# Mutating a minibinder against an AbrB family regulator

The target was an AbrB family transcriptional regulator from Mycobacteriales, or possibly one domain of it. Its binding site combined the leucine-rich face of a long C-terminal helix with nearby strands and a short N-terminal helix.

Target sequence: MPTTKAILRHISVETPRTNHERPCAAHRKGKKAHFILAGDTHLVIVENDKAIRYCPPAAAEILDLAQQDLDTLRQQLGL

The binder was a 71-residue miniprotein that met this site with two helices.

Starting sequence: STKFSGNSNNRRRLIILIRLIRRLQRIIKYIRESPPDIEEARRLIDDATEILREAKSIARALGLIPPEEEQ

This is the structural model for those sequences.
């Protein structure tokens, strides 16, 4: 089982130098779907030797979801 | 998507931001999958709330979310 320490060691920020298309993991389908292109500074997490790439706006969406999760947990536990 | 000015502070901020998000996700997952007692849950939720506040502060500095509104 991979540890969370190993995952954290492979967290980085990249600005690609090539125009190989790199899908954004948060926006694979639908209206917001896009690729990360050369010159696009973005977030990279390597898990199981695979790079997972997020555009910076995806971080804002994740924070909204996390806020909702914490609010739900507080309510469920009476906190 | 919006391209950031490529300075070392913005790159460092993005790295810190993703680390905070992963910590936050691990805490929420732990509470849901191995429910702690109420005192431990309160402590973990408080810790996660502080991590979320710090992550939002960094996201604002990067222009990813709007600044706090003022009068």
């Amino acid at each position: 089982m991979p540890t969370t320490k190993a995952i954290l060691r492979h967290i980085s920020v990249e600005t690609p130098r090539t125009n190989h298309e790199r899908p954004c993991a948060a926006h694979r389908k639908g209206k917001k779907a896009h690729f990360i292109l050369a010159g696009d500074t973005h977030l990279v997490i390597v898990e199981n030797d695979k790079a997972i790439r997020y555009c910076p706006p995806a971080a804002a969406e994740i924070l909204d979801l996390a806020q909702q999760d914490l609010d739900t947990l507080r309510q469920q536990l009476g906190l | 998507s919006t391209k950031f000015s490529g300075n070392s502070n913005n790159r460092r901020r993005l790295i810190i931001l993703i680390r905070l998000i992963r910590r936050l996700q691990r805490i929420i997952k732990y509470i849901r999958e191995s429910p702690p007692d109420i005192e431990e849950a309160r402590r973990l939720i408080d810790d996660a709330t502080e991590i979320l506040r710090e992550a939002k502060s960094i996201a604002r500095a990067l222009g990813l979310i709007p600044p706090e509104e003022e009068q």

All structures and binding effects described here were computed, and none were measured. A script chose the mutations and applied them to the best design so far, called the parent sequence.

## R11Y/I28W/A55T

Applied to this binder, R11Y/I28W/A55T was predicted to be highly detrimental to binding. In the parent, R11 hydrogen-bonded to the backbone of target V13, I28 lay against target A66, D69 and L70, and A55 touched target L63.

The variant could not be placed reliably on the target. Tyrosine may have lost the hydrogen bond, or the larger residues at 28 and 55 may have crowded the target helix. The starting design remained the parent.

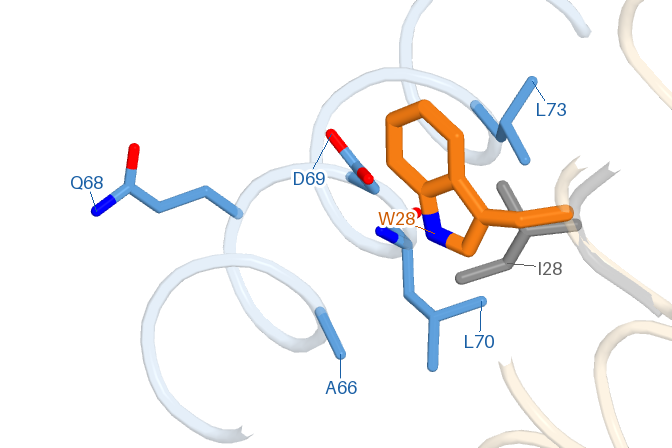
I28W laid onto the earlier pose near target A66, D69 and L70, with the old side chain gray, the new one orange and target residues blue. Only one of the repeated predictions is pictured each time, with dashes for its possible hydrogen bonds; a bond that most other predictions lack is treated as absent in the text.

## L24K/R26Y/T49W

The L24K/R26Y/T49W variant was expected to leave the binder far less able to bind. On the binder's first helix, L24 had rested on target A66 and R26 had grazed target L8. On the second, T49 had hydrogen-bonded to target R74.

No dependable complex emerged, and the variant was dropped. A charge on a nonpolar face and a bulky ring replacing a small hydrogen-bonding group are both plausible causes, though neither was tested alone.

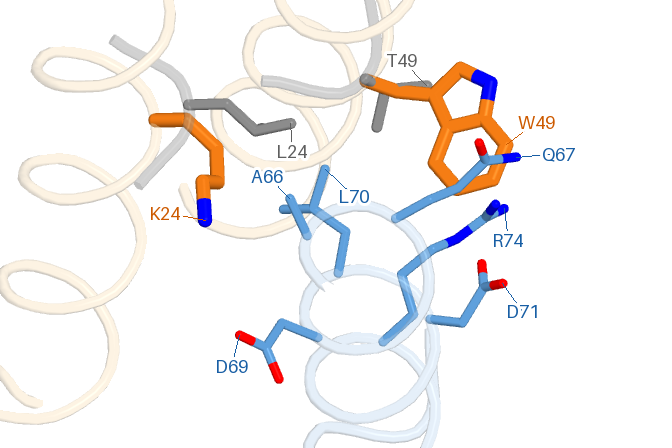
T49W and L24K, with target residues including A66, L70 and R74.

## N7S

Relative to the parent sequence, N7S did not appreciably alter the predicted association. Neither asparagine nor serine made a lasting target contact from this spot early in the first helix, which probably explains why exchanging small polar residues mattered so little. N7 stayed.

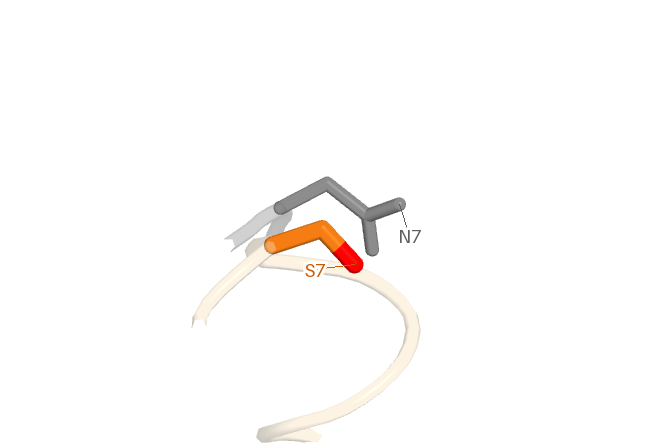
N7S, with no target residue close enough to draw.

## L52M

The L52M form of the binder was predicted to grip the target much more tightly. From the second helix, L52 had contacted target L63, A66, Q67 and L70. Methionine kept all but L70, which binder I45 picked up. Meanwhile, binder L24, I28 and I38 lost contact with target A66, L70 and L77, respectively.

Flexible, unbranched methionine may have let the helices settle differently, but the contacts alone do not explain so large a gain. This variant became the parent sequence.

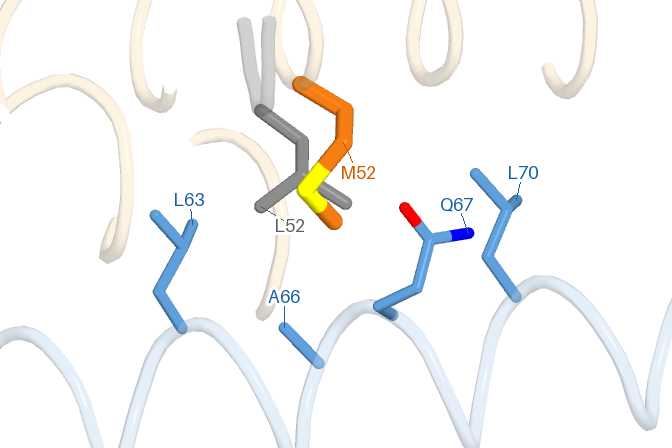
L52M beside target L63, A66, Q67 and L70.

## K29R

In the new parent, K29R was predicted to be neutral for binding. The mutation preserved a positive charge on the first helix, and neither side chain engaged the target consistently, so there was apparently little to gain or lose. Lysine was retained.

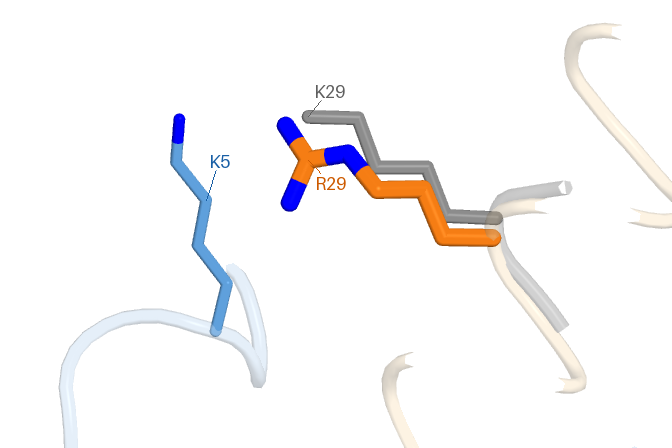
K29R, with target K5 shown.

## I31K/I38V/M52I

The I31K/I38V/M52I variant was computed to be much less capable of binding. In the parent, I31 touched target L73, I38 touched target L79, and M52 sat among target L63, A66 and Q67.

The variant had no convincing bound arrangement and was discarded. Lysine put a charge where a leucine had been the partner, valine shortened a nonpolar side chain, and isoleucine added branching near the backbone. Any of these could have contributed.

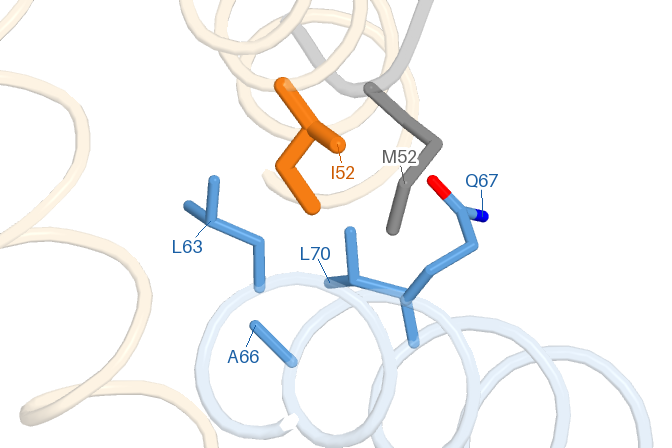
M52I with target L63, A66, Q67 and L70.

## F4V/I31K/R42K

Compared with the parent, F4V/I31K/R42K greatly weakened the predicted association. Binder F4 had leaned on target T41 and P56, while at the other end of the site, binder I31 and R42 had met target L73 and L79.

Again the binder's placement was uncertain, and the parent stood. Sharing I31K with the previous variant made that lysine a suspect, but other mutations accompanied it both times.

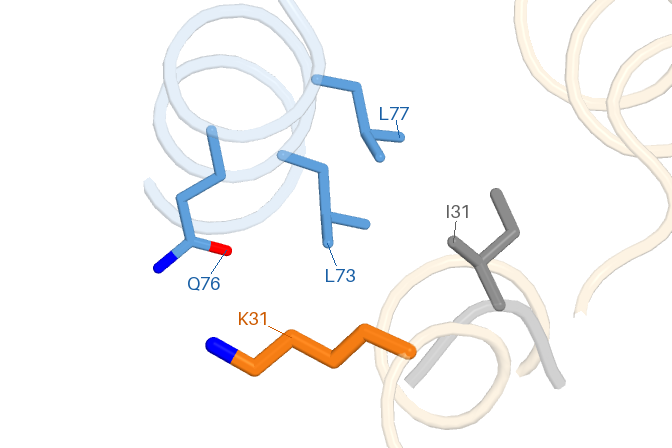
I31K laid onto the earlier pose, near target L73, Q76 and L77.

## I51L

With I51L, the binder was expected to hold the target about as tightly as before. This second-helix position had no stable target contact with either residue, and the swap changed the side chain's branching while preserving its size and hydrophobicity. It was not carried forward.

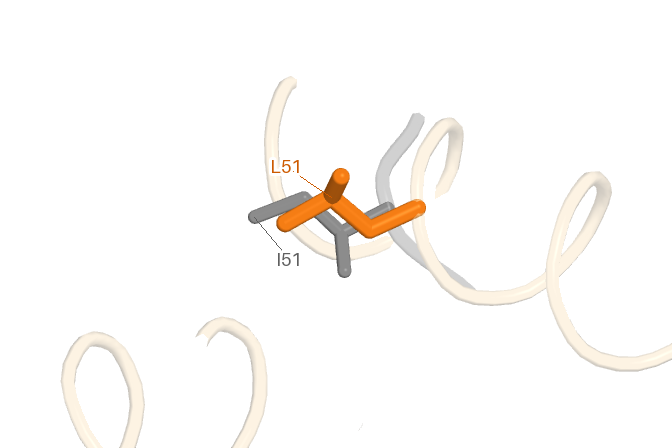
I51L, with no target residue within drawing distance.

## R42M

Introducing R42M was predicted to have little effect on binding. Both residues reached target L79 from the second helix, although binder I38 lost its own contact with that leucine. Methionine can plausibly stand in for arginine's hydrocarbon stem, suggesting that the charge was dispensable here. The parent kept R42.

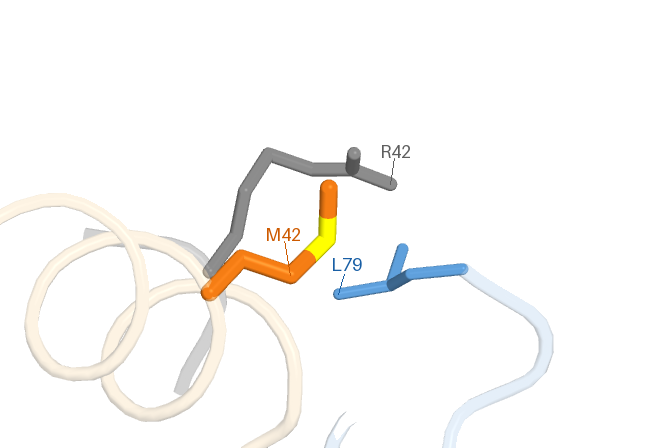
R42M next to target L79.

## F4L

The F4L variant was expected to leave the binder less able to bind. Near the binder's N-terminus, phenylalanine had covered target T41 and P56. Leucine still touched the proline but met the threonine through a backbone hydrogen bond.

Elsewhere, binder R11 lost a hydrogen bond to target T15, and binder L64 left target P57. Binder L14 gained target H42, and binder R22 formed a salt bridge with target E47, apparently without compensating. A broad aromatic ring may suit this proline-containing patch better, and F4 stayed.

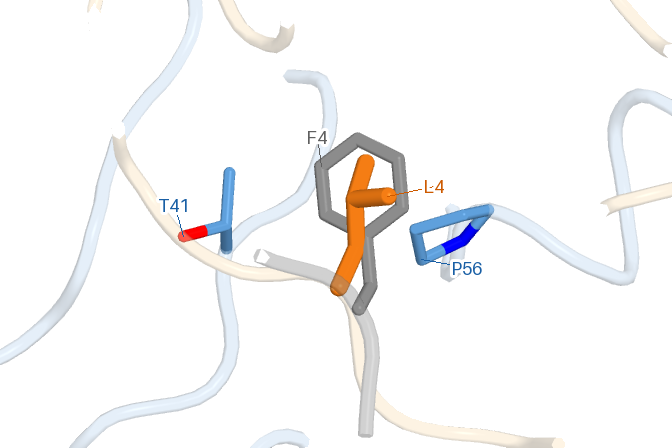
F4L beside target T41 and P56.

## A48G

Against the parent sequence, A48G left the modelled association essentially unchanged. Alanine's methyl group had rested on target L70 from the second helix, whereas glycine hardly reached it. That small contact seemed to contribute little, and the mutation was not adopted.

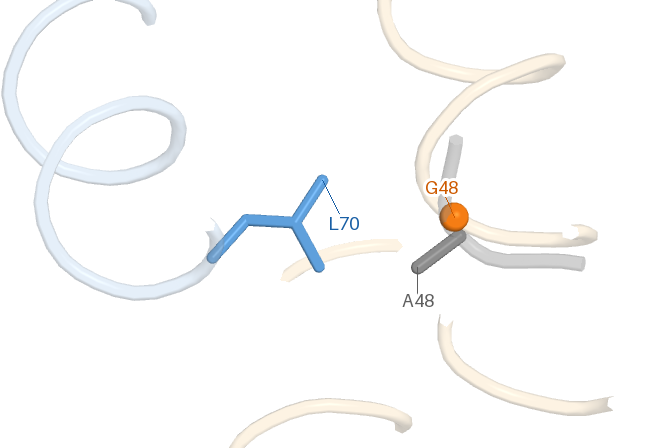
A48G near target L70.

## G6Y/L14I/A55L

The G6Y/L14I/A55L form was predicted to grip the target far less tightly. Binder G6 had skimmed target T41, and tyrosine found no lasting partner. Positions 14 and 55 still touched target V13 and L63, respectively, but the binder shifted as a whole.

Binder F4 came away from target T41 and P56, and binder R11 lost its hydrogen bond to the target's V13 backbone. The binder's loop residue L64 gained target V13, H42 and L43. Altered side-chain shapes may have forced this move, though no single mutation could be blamed. The parent was unchanged.

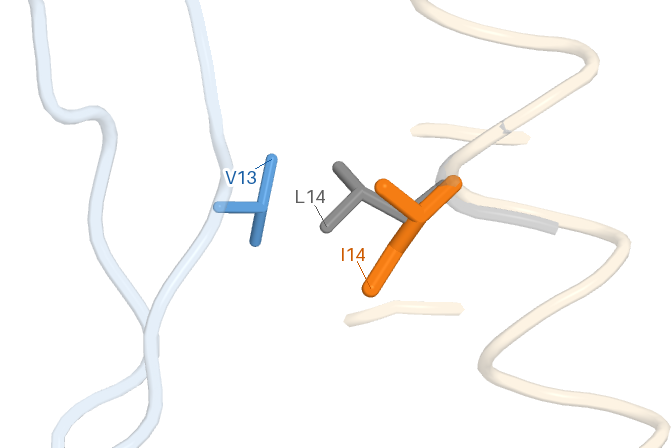
L14I near target V13, with the old binder laid onto the new pose.

## R19H

Applied to the parent, R19H was computed to be neutral for binding. Arginine had only brushed target I11 from the first helix. Histidine settled against it, and binder R22 gained a salt bridge with target E47. Added contacts evidently did not guarantee a better design, and R19 remained.

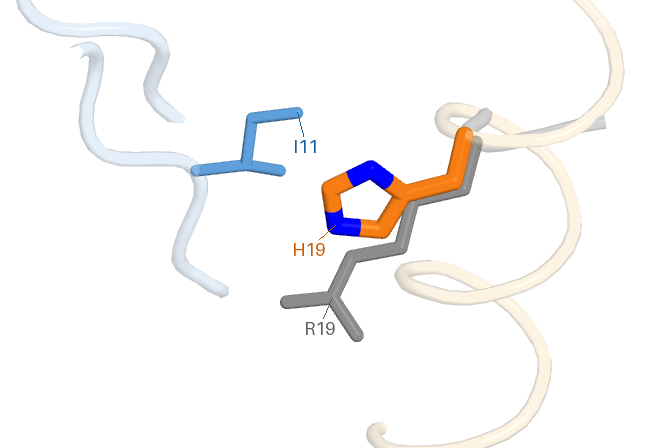
R19H beside target I11.

## I45Q

The I45Q variant was predicted to bind less well. The binder's I45, on the second helix, had nestled against target L70, L73 and R74. Glutamine traded L73 for L79 and hydrogen-bonded to the target's L70 backbone.

Binder I15, I21 and L24 gained contacts, but binder M52 lost target L63, and binder R11 lost its hydrogen bonds to target V13 and T15. Moving a polar amide out of water and in among leucines probably cost more than its hydrogen bond repaid. Isoleucine was kept.

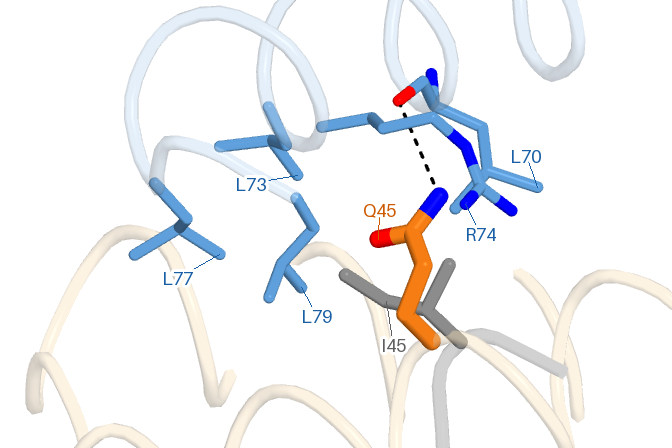
I45Q among target L70, L73, R74, L77 and L79.

## Q25L/M52L/K56R

Relative to the parent sequence, Q25L/M52L/K56R strengthened the predicted association. On the first helix, Q25 had scarcely reached target I62, whereas leucine lay against T4 and I7 of the target's N-terminal helix. On the second, position 52 returned to leucine, keeping target L63 and Q67 but losing A66. K56 had hydrogen-bonded to target Q67, and arginine instead formed a salt bridge with target D64.

Binder R22 also gained a hydrogen bond to the target's I7 backbone, and binder L14 and I18 gained target H42 and S12. Binder I18, I28 and I45 lost target L43, L73 and L70, respectively.

The new nonpolar patch and the charge pair may both have helped, but their contributions could not be separated. All three mutations passed into the parent sequence.

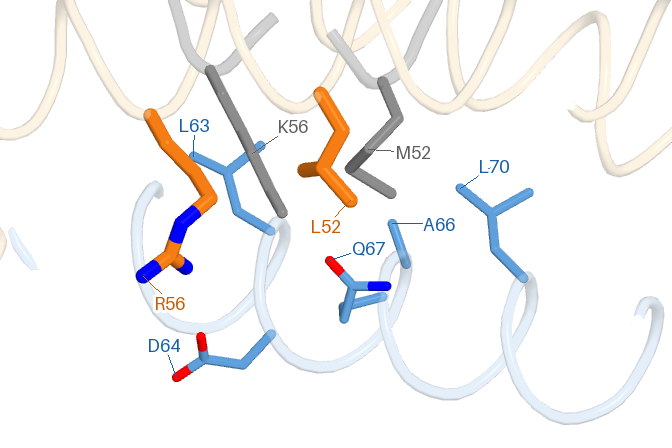
M52L and K56R with target L63, D64, A66, Q67 and L70.

## I15V

The I15V form was expected to grip the target about as tightly as its parent. Both isoleucine and valine touched target V13 from the first helix, so the extra carbon of isoleucine appeared to add little. The mutation was not kept.

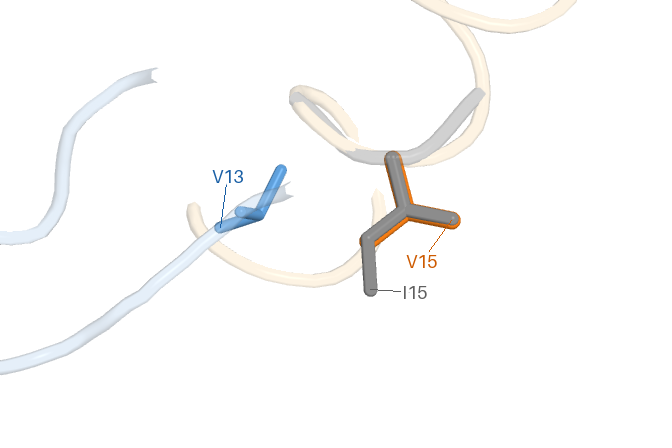
I15V beside target V13.

## The final design

The best design was the Q25L/M52L/K56R variant, which had a confidently modelled interface and was predicted to bind far better than the starting design. Because position 52 had reverted, it differed from the start only by Q25L/K56R.

Final sequence: STKFSGNSNNRRRLIILIRLIRRLLRIIKYIRESPPDIEEARRLIDDATEILREARSIARALGLIPPEEEQ

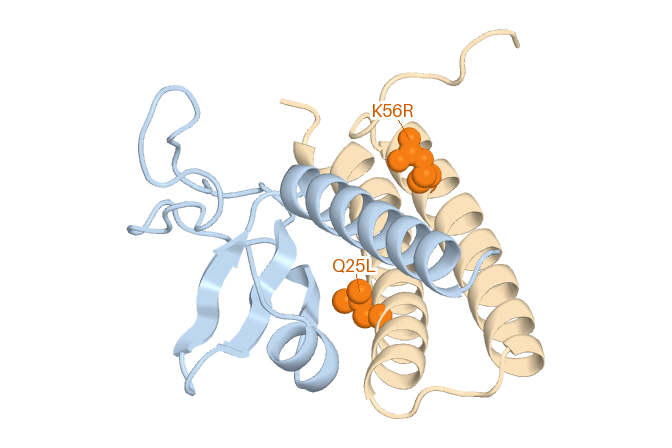
The final complex, with the target pale blue, the binder pale orange and the Q25L and K56R side chains as orange spheres.

## What this target wants from a binder

The predictions favored a continuous nonpolar face along the target's long helix. Binder I21, L24, I28, I31, I38, I45, L52 and A55 covered the stretch from target A59 to L79. Methionine beat leucine at position 52 in the starting background, although the best design used leucine. Binder L14, I15 and I18 supplied aliphatic contacts to the strand around target I11 and V13.

Leucine at 25 and arginine at 56 were favored as a pair, one reaching target T4 and I7 and the other pairing with target D64. Other polar links bordered the nonpolar face: binder R22 to the backbone of target I7 and L8, binder R32 to target D69, and binder T49 to target R74. Phenylalanine was preferred to leucine at binder position 4 when tested, though it was not among the final contacts.

The predictions argued against a polar residue such as glutamine at binder position 45. More tentatively, since the evidence came from combined mutations, they disfavored lysine at 24 or 31 and extra bulk at 28, 49 or 55. The substitutions tried at 7, 15, 19, 29, 42, 48 and 51 made little predicted difference.